Side-chain substitutions in a minibinder against a DUF2690 domain-containing protein

The target is a DUF2690 domain-containing protein from Thermomonosporaceae, possibly a single domain of it: MATATAAEAAAAPRSSAACTNAAGKYHGNVVGSHALVGYDSQGRPMEEGGTVKVWHSAACGTLWARVVKRAKYKDVARDTGISIDFYNTDLQRDDYLSSYAMTQGALETRAVPVGAHGSAQVGAAFLGDYEYTADQTVTF

The starting design is a helical minibinder of 83 residues: MTREELESAFYLLVLQYGFASKRFERRKGYRNPRLREEFSELREKFEEYRERVEREGFDLPEEFERRYEEILEKIEEIQEELR

Computed backbone of the complex, before any changes:
């Protein structure tokens, strides 16, 4: 009884204001925002295809990312990927998370344990009229 | 399975390779058993894809064939460097 009660009291519910909002979405502040740019065969930038934003919650020590593709891809499924390189504070080692799907409009990762302060490398890509990519370091 | 689905599966593998290759470049000169495992898994996925294409009887575009061979050759080079 006491052990189970202590463990339950120590665990924060995922819906808490510190970790998730009332809709069950992860809480946080934007710490990065970058355009996914398509390039021609000579490496010249041609157009933007979407935006990747990165959120961080210092209270929960979490980070996640979301790609939103421009309006022409809202209702068309395209091969989409997000990659996060981070220091995993739960495992105390370098780690990565990759999310891949053929999705309409957007793709969002799960949250990863990065701690209250640090940095991560976040990449995103999808295939449209070009292969649109972004790759950035975010600091939090 | 349709041709479009097979092509989409190839592009998803190419995306995975692209991110793994960038991780390798960022961590060059350091032994990394997680990267070693990642490239081993990627190689298996590309080989499984090839077997599936052959089993399903599809003719992929020459561009896909060329890119497939280039990626496998590069993965072998990376695996040798990660040994």
């Amino acid at each position: 009884m006491a052990t189970a009660t202590a463990a339950e009291a120590a665990a924060a519910p995922r819906s808490s204001a510190a970790c998730t909002n009332a809709a069950g979405k992860y809480h946080g502040n934007v710490v990065g925002s970058h355009a996914l740019v398509g390039y021609d065969s000579q490496g010249r930038p041609m157009e933007e295809g979407g935006t990747v934003k990165v959120w961080h919650s210092a209270a929960c020590g979490t980070l996640w990312a979301r790609v939103v593709k421009r309006a022409k891809y809202k209702d068309v499924a395209r091969d989409t990927g997000i990659s996060i390189d981070f220091y995993n504070t739960d495992l105390q080692r370098d780690d990565y998370l990759s999310s891949y799907a053929m999705t309409q409009g957007a793709l969002e990762t799960r949250a990863v344990p990065v701690g209250a302060h640090g940095s991560a490398q976040v990449g995103a890509a999808f295939l449209g009229d070009y292969e649109y990519t972004a790759d950035q370091t975010v600091t939090f | 399975m349709t041709r479009e689905e097979l092509e989409s599966a190839f592009y998803l593998l190419v995306l995975q390779y692209g991110f793994a290759s960038k991780r390798f470049e960022r961590r060059k000169g350091y032994r990394n058993p997680r990267l070693r495992e990642e490239f081993s898994e990627l190689r298996e996925k590309f080989e499984e894809y090839r077997e599936r294409v052959e089993r399903e009887g599809f003719d992929l575009p020459e561009e896909f064939e060329r890119r497939y061979e280039e990626i496998l050759e590069k993965i072998e080079e990376i695996q040798e460097e990660l040994r």

The site is a surface of β-strands. The binder's first helix lies across it, with L12, L15, Q16 and F19 over a patch that includes the target's D79, T80, G81 and Y100, and with R23, R26 and R27 reaching the target's D85, D94 and D135. From the second helix, R34 and E38 meet the target's Y96. Throughout, residues numbered below 50 are the binder's and those above 70 are the target's.

All structures and outcomes here are predicted by computation, and none has been measured. Each mutant is built on and compared with the reference, the best design up to that point, and its substitutions are carried forward only if it comes out ahead.

The Q16M mutant comes out behind the starting design in the prediction. Methionine rests against the target's Y100, as glutamine does. Elsewhere L15 and F19 gain contact with A125, while R23 loses a hydrogen bond to S98. These small changes offer no clear explanation.

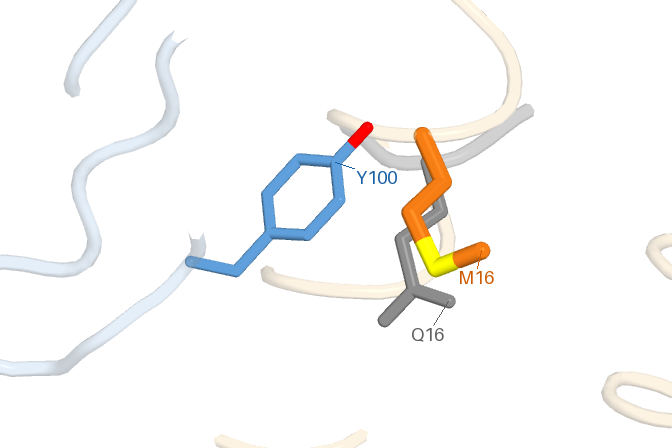
Q16M beside the target's Y100, with the old side chain in gray, the new one in orange and target residues in blue. Each close-up shows one of several predicted models, with close polar atoms joined by dashes; the discussion ignores those that don't recur across predictions.

With E38D, the prediction is about level with the reference. The shorter acid stays against the target's Y96 and adds a hydrogen bond to it, as does R34, yet the extra bonds bring no evident advantage.

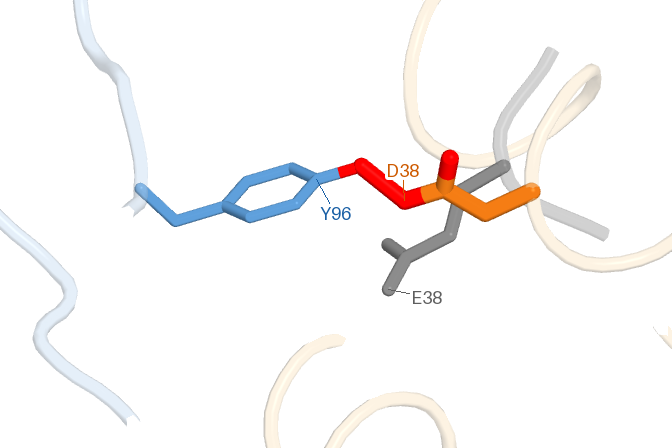
E38D beside the target's Y96.

L15E comes out far behind, and no binding pose is predicted with confidence. Leucine sits against the target's D79, T80 and Y100. A glutamate there would bring a partly buried negative charge close to D79, a likely cause of the setback.

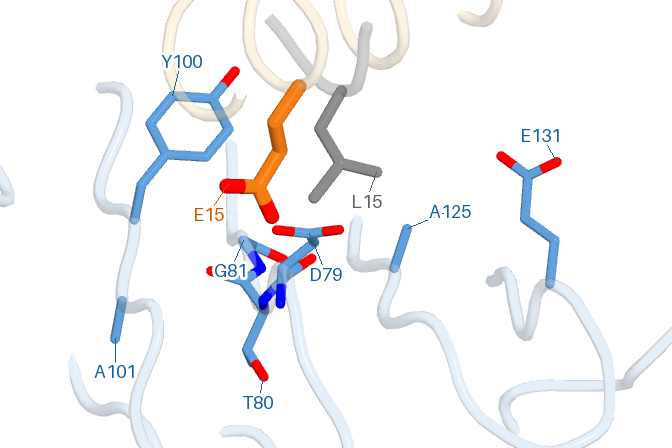
L15E among target residues including D79, T80 and Y100.

The combination of L15F, R23Q and E38I also falls far behind in the prediction, without a reliable pose. It places a bulky ring at position 15 and a nonpolar group by the target's Y96. It also removes an arginine that forms a salt bridge with D85 and hydrogen bonds with S83 and S98. Any of these could be responsible.

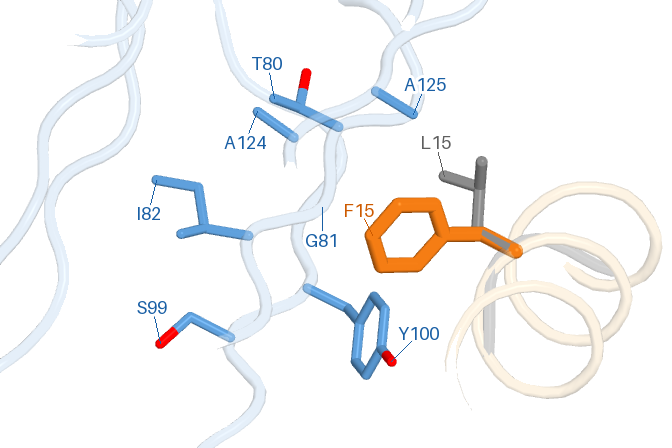
L15F laid onto the earlier pose, near target residues including T80, G81 and Y100.

R34M comes out ahead in the prediction and becomes the reference. On the second helix, arginine pairs with the target's D95 and leans on Y96; methionine touches both without a charge. An exposed salt bridge often yields little once the cost of shedding water is paid, so a neutral side chain may suit this spot better.

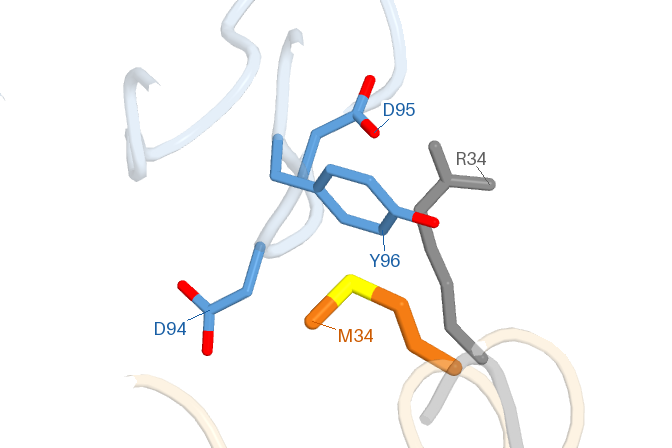
R34M beside the target's D94, D95 and Y96.

Q16M, now made alongside M34, comes out level. Position 16 again touches only Y100. Around it, L12 trades D79 for Y100, Y11 and L15 each lose a contact, and R27 gains a salt bridge with D85, so the gains and losses may cancel.

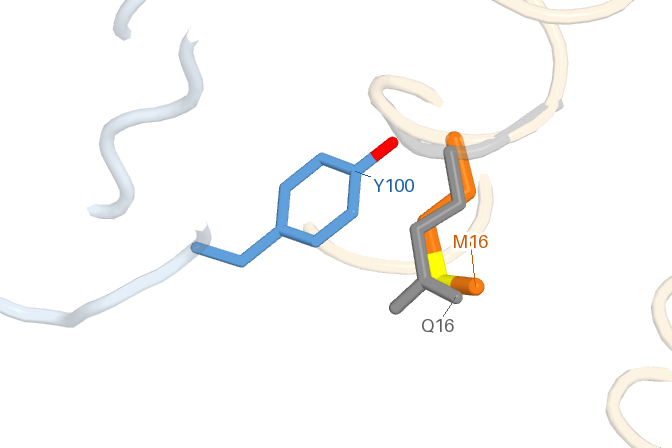
Q16M in the M34 background, beside the target's Y100.

In the same background, E38D comes out behind in the prediction. Aspartate again adds a hydrogen bond to the target's Y96, and the only loss is the distant contact between S8 and M102. The contacts do not account for the result, but this hydrogen bond has helped in neither setting.

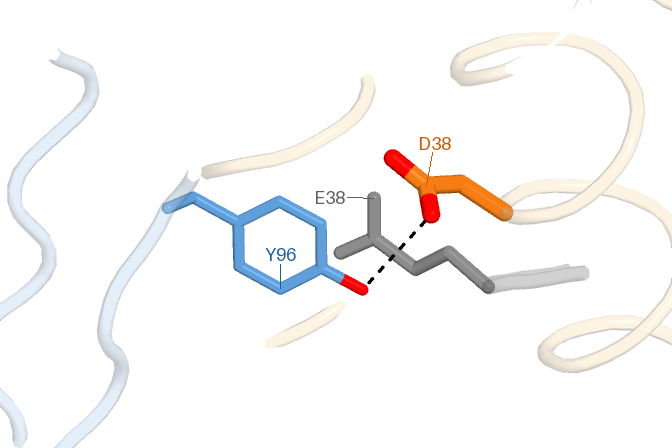
E38D in the M34 background, beside the target's Y96.

The prediction puts M34E behind the reference. Where methionine lies against D95 and Y96, glutamate keeps no stable contact with the target, and Y11 also loses touch with D79. Repulsion from the target's D94 and D95 is a plausible reason.

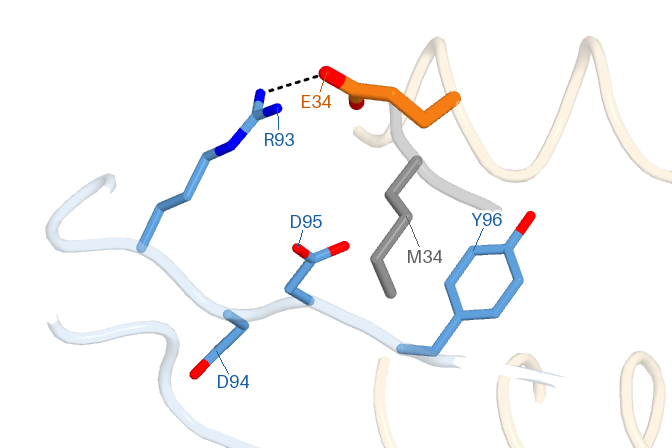
M34E near the target's R93, D94, D95 and Y96.

A mutant carrying Q16W, F19I and K22N comes out far behind, and its pose cannot be predicted reliably. F19 covers G81, I82, S83, Y100, G123 and A124, a shallow surface that a branched isoleucine might fill poorly. Tryptophan could also crowd Y100, whereas K22 only grazes D135. The three effects cannot be separated.

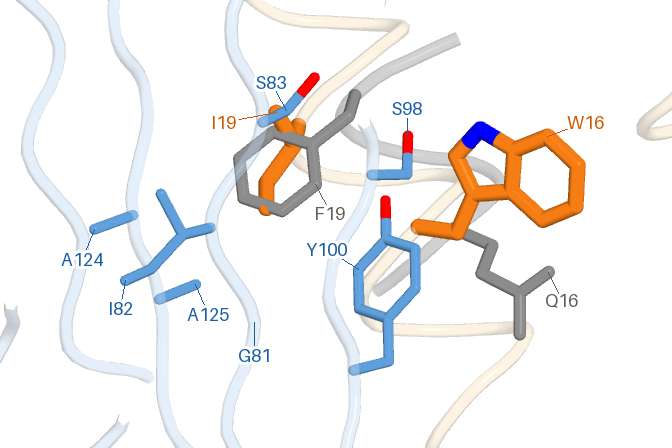
F19I and Q16W over target residues including G81, S83, Y100 and A124.

Together, L12V, L15R and Q16M come out ahead in the prediction, and all three enter the reference. The binder settles into a shifted pose. V12 touches D79, T80 and Y100, the residues previously covered by L15, while R15 moves over to A125. M16 now reaches G81, I82, S83 and S98 as well as Y100, and S8 hydrogen-bonds to the backbone of D79. Since Q16M alone gave no gain, the benefit probably depends on the other substitutions and the new seating of the helix, though no single one can be credited.

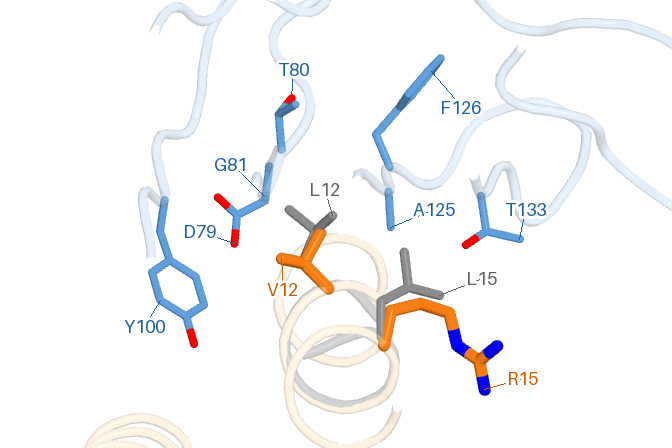
L12V and L15R, with the old binder laid onto the new pose, near target residues including D79, T80, Y100 and A125.

E4K leaves the prediction about level. Near the start of the first helix, glutamate forms a salt bridge with the target's R78, whereas lysine only brushes R78 and G128. Reversing the charge costs little, which suggests that this peripheral pair contributes little.

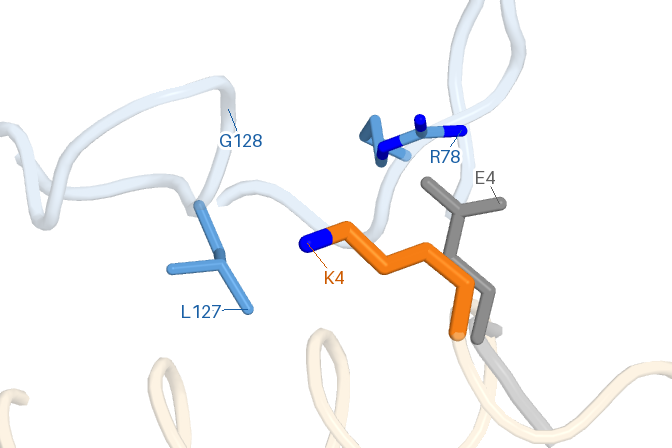
E4K near the target's R78, L127 and G128.

M34A comes out ahead in the prediction and is carried forward. Alanine retains contact with the target's D94 and D95 but no longer reaches Y96, and N32 loses a hydrogen bond to D94. The contacts alone do not explain the gain. Alanine may help by stabilizing the helix or by fitting beside the aspartates with no long side chain to immobilize.

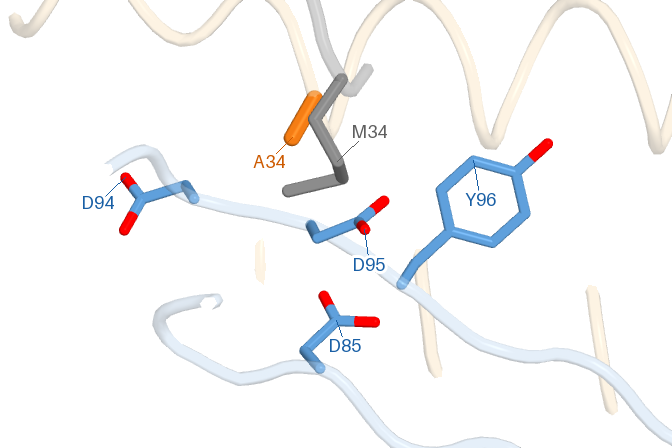
M34A near the target's D85, D94, D95 and Y96.

With V12R, the design drops far behind in the prediction. Arginine gives up valine's place on D79, T80 and Y100 and touches M102 instead. The pose shifts, and S8, A9 and Y11 lose contacts with D79 or F126. The space seems too confined for a long, charged side chain, even with an aspartate nearby.

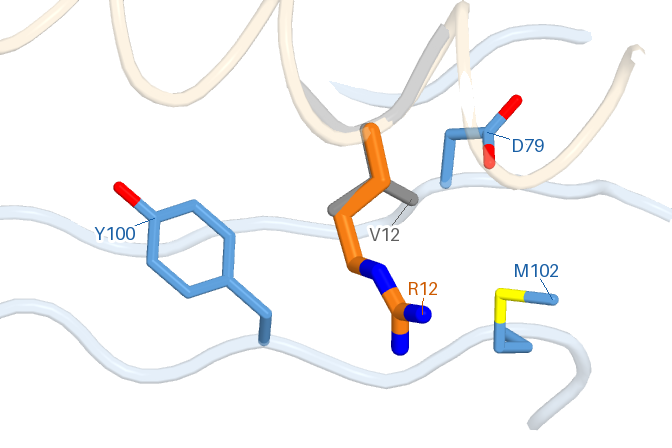
V12R, with the old binder laid onto the new pose, near the target's D79, Y100 and M102.

The A9L mutant comes out neither ahead nor behind. Leucine touches the target's D79 just as alanine does, so the added bulk appears to be tolerated without finding a new partner.

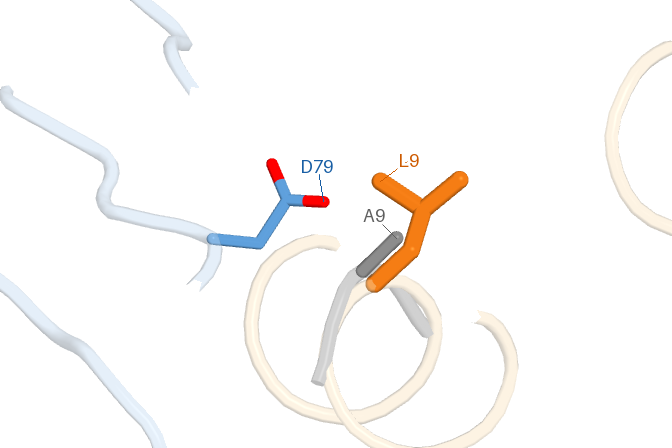
A9L beside the target's D79.

E4S likewise comes out level. Serine makes no lasting contact with the target, so the salt bridge to R78 is gone. Together with E4K, this indicates that the pairing is dispensable.

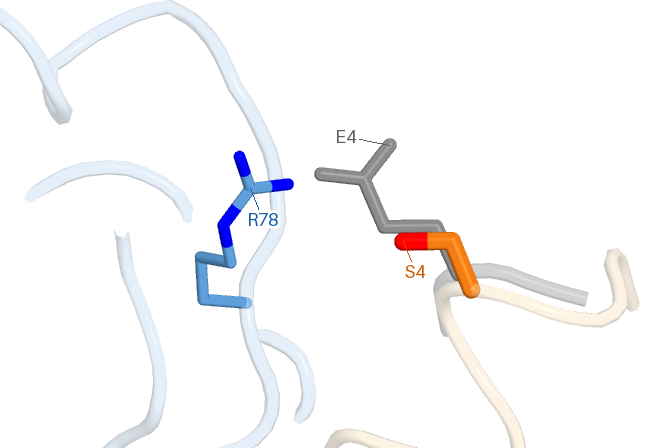
E4S near the target's R78.

Combining V12E, R15L and A34K leaves the design far behind in the prediction. The pose shifts, L15 returns to D79, T80 and Y100, and E12 touches only Y100. K34 restores a salt bridge to D95, but the bond from S8 to the D79 backbone and the contact of Y11 with F126 are lost. An acid at position 12 may be repelled by D79, although the other substitutions could share the blame.

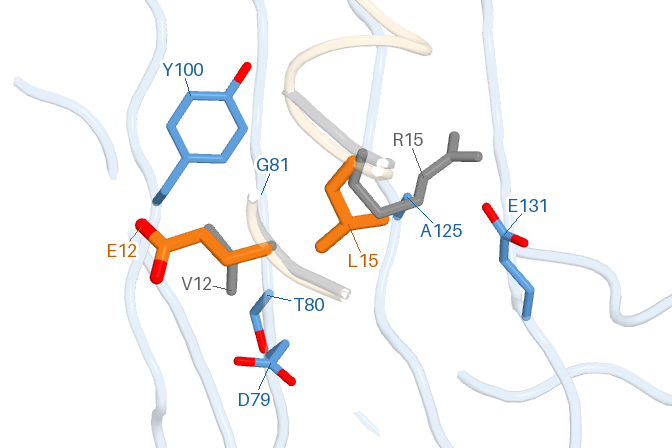
V12E and R15L, with the old binder laid onto the new pose, near target residues including D79, T80, Y100 and A125.

M16R comes out far behind in the prediction. Of the surface that methionine covers, arginine keeps only Y100, abandoning G81, I82, S83 and S98. The pose shifts, and a new salt bridge between R15 and D79 fails to compensate. This uncharged patch probably accommodates a flexible nonpolar chain much more readily than a charged group.

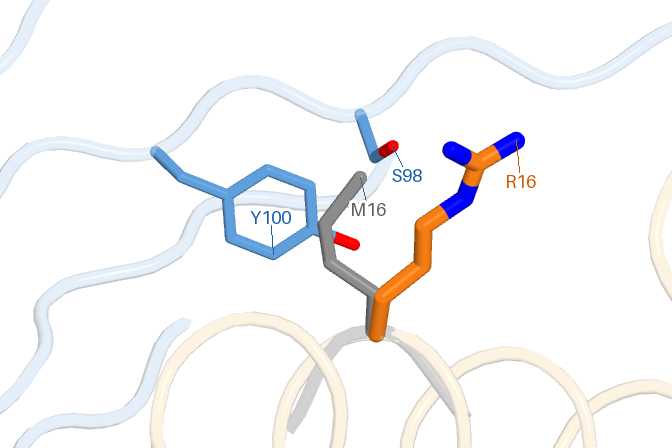
M16R, with the old binder laid onto the new pose, near the target's S98 and Y100.

The best design carries L12V, L15R, Q16M and R34A, the last reached by way of methionine. It comes out far ahead of the starting design, with a confidently predicted interface, and its sequence is: MTREELESAFYVLVRMYGFASKRFERRKGYRNPALREEFSELREKFEEYRERVEREGFDLPEEFERRYEEILEKIEEIQEELR

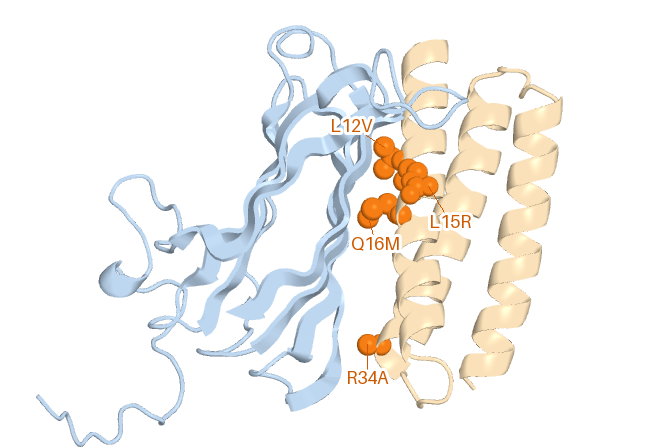
The whole final complex, with the target in pale blue, the binder in pale orange and the side chains that differ from the start as orange spheres.

The predictions favor a first helix that lays uncharged side chains on the strands around the target's G81 and Y100. Position 12 is well served by a compact valine and position 16 by methionine, in a pose that has R15 over A125. F19 covers G123 to A125 and Y11 lies by F126 and L127, though neither was varied alone. Farther along, K22, R23 and R27 pair with the target's D135, D85 and D94, contacts whose individual worth is also untested.

On the second helix, the predictions favor a neutral residue at position 34, with alanine the best of those tried, and give no reason to shorten E38. Positions 4 and 9 tolerate the changes made there. The choices to avoid are arginine at 12 or 16 in the final pose, glutamate at 15 in the starting pose, and glutamate at 34. On this target, a close fit over the central strands appears to matter more than an added salt bridge or hydrogen bond at the edge.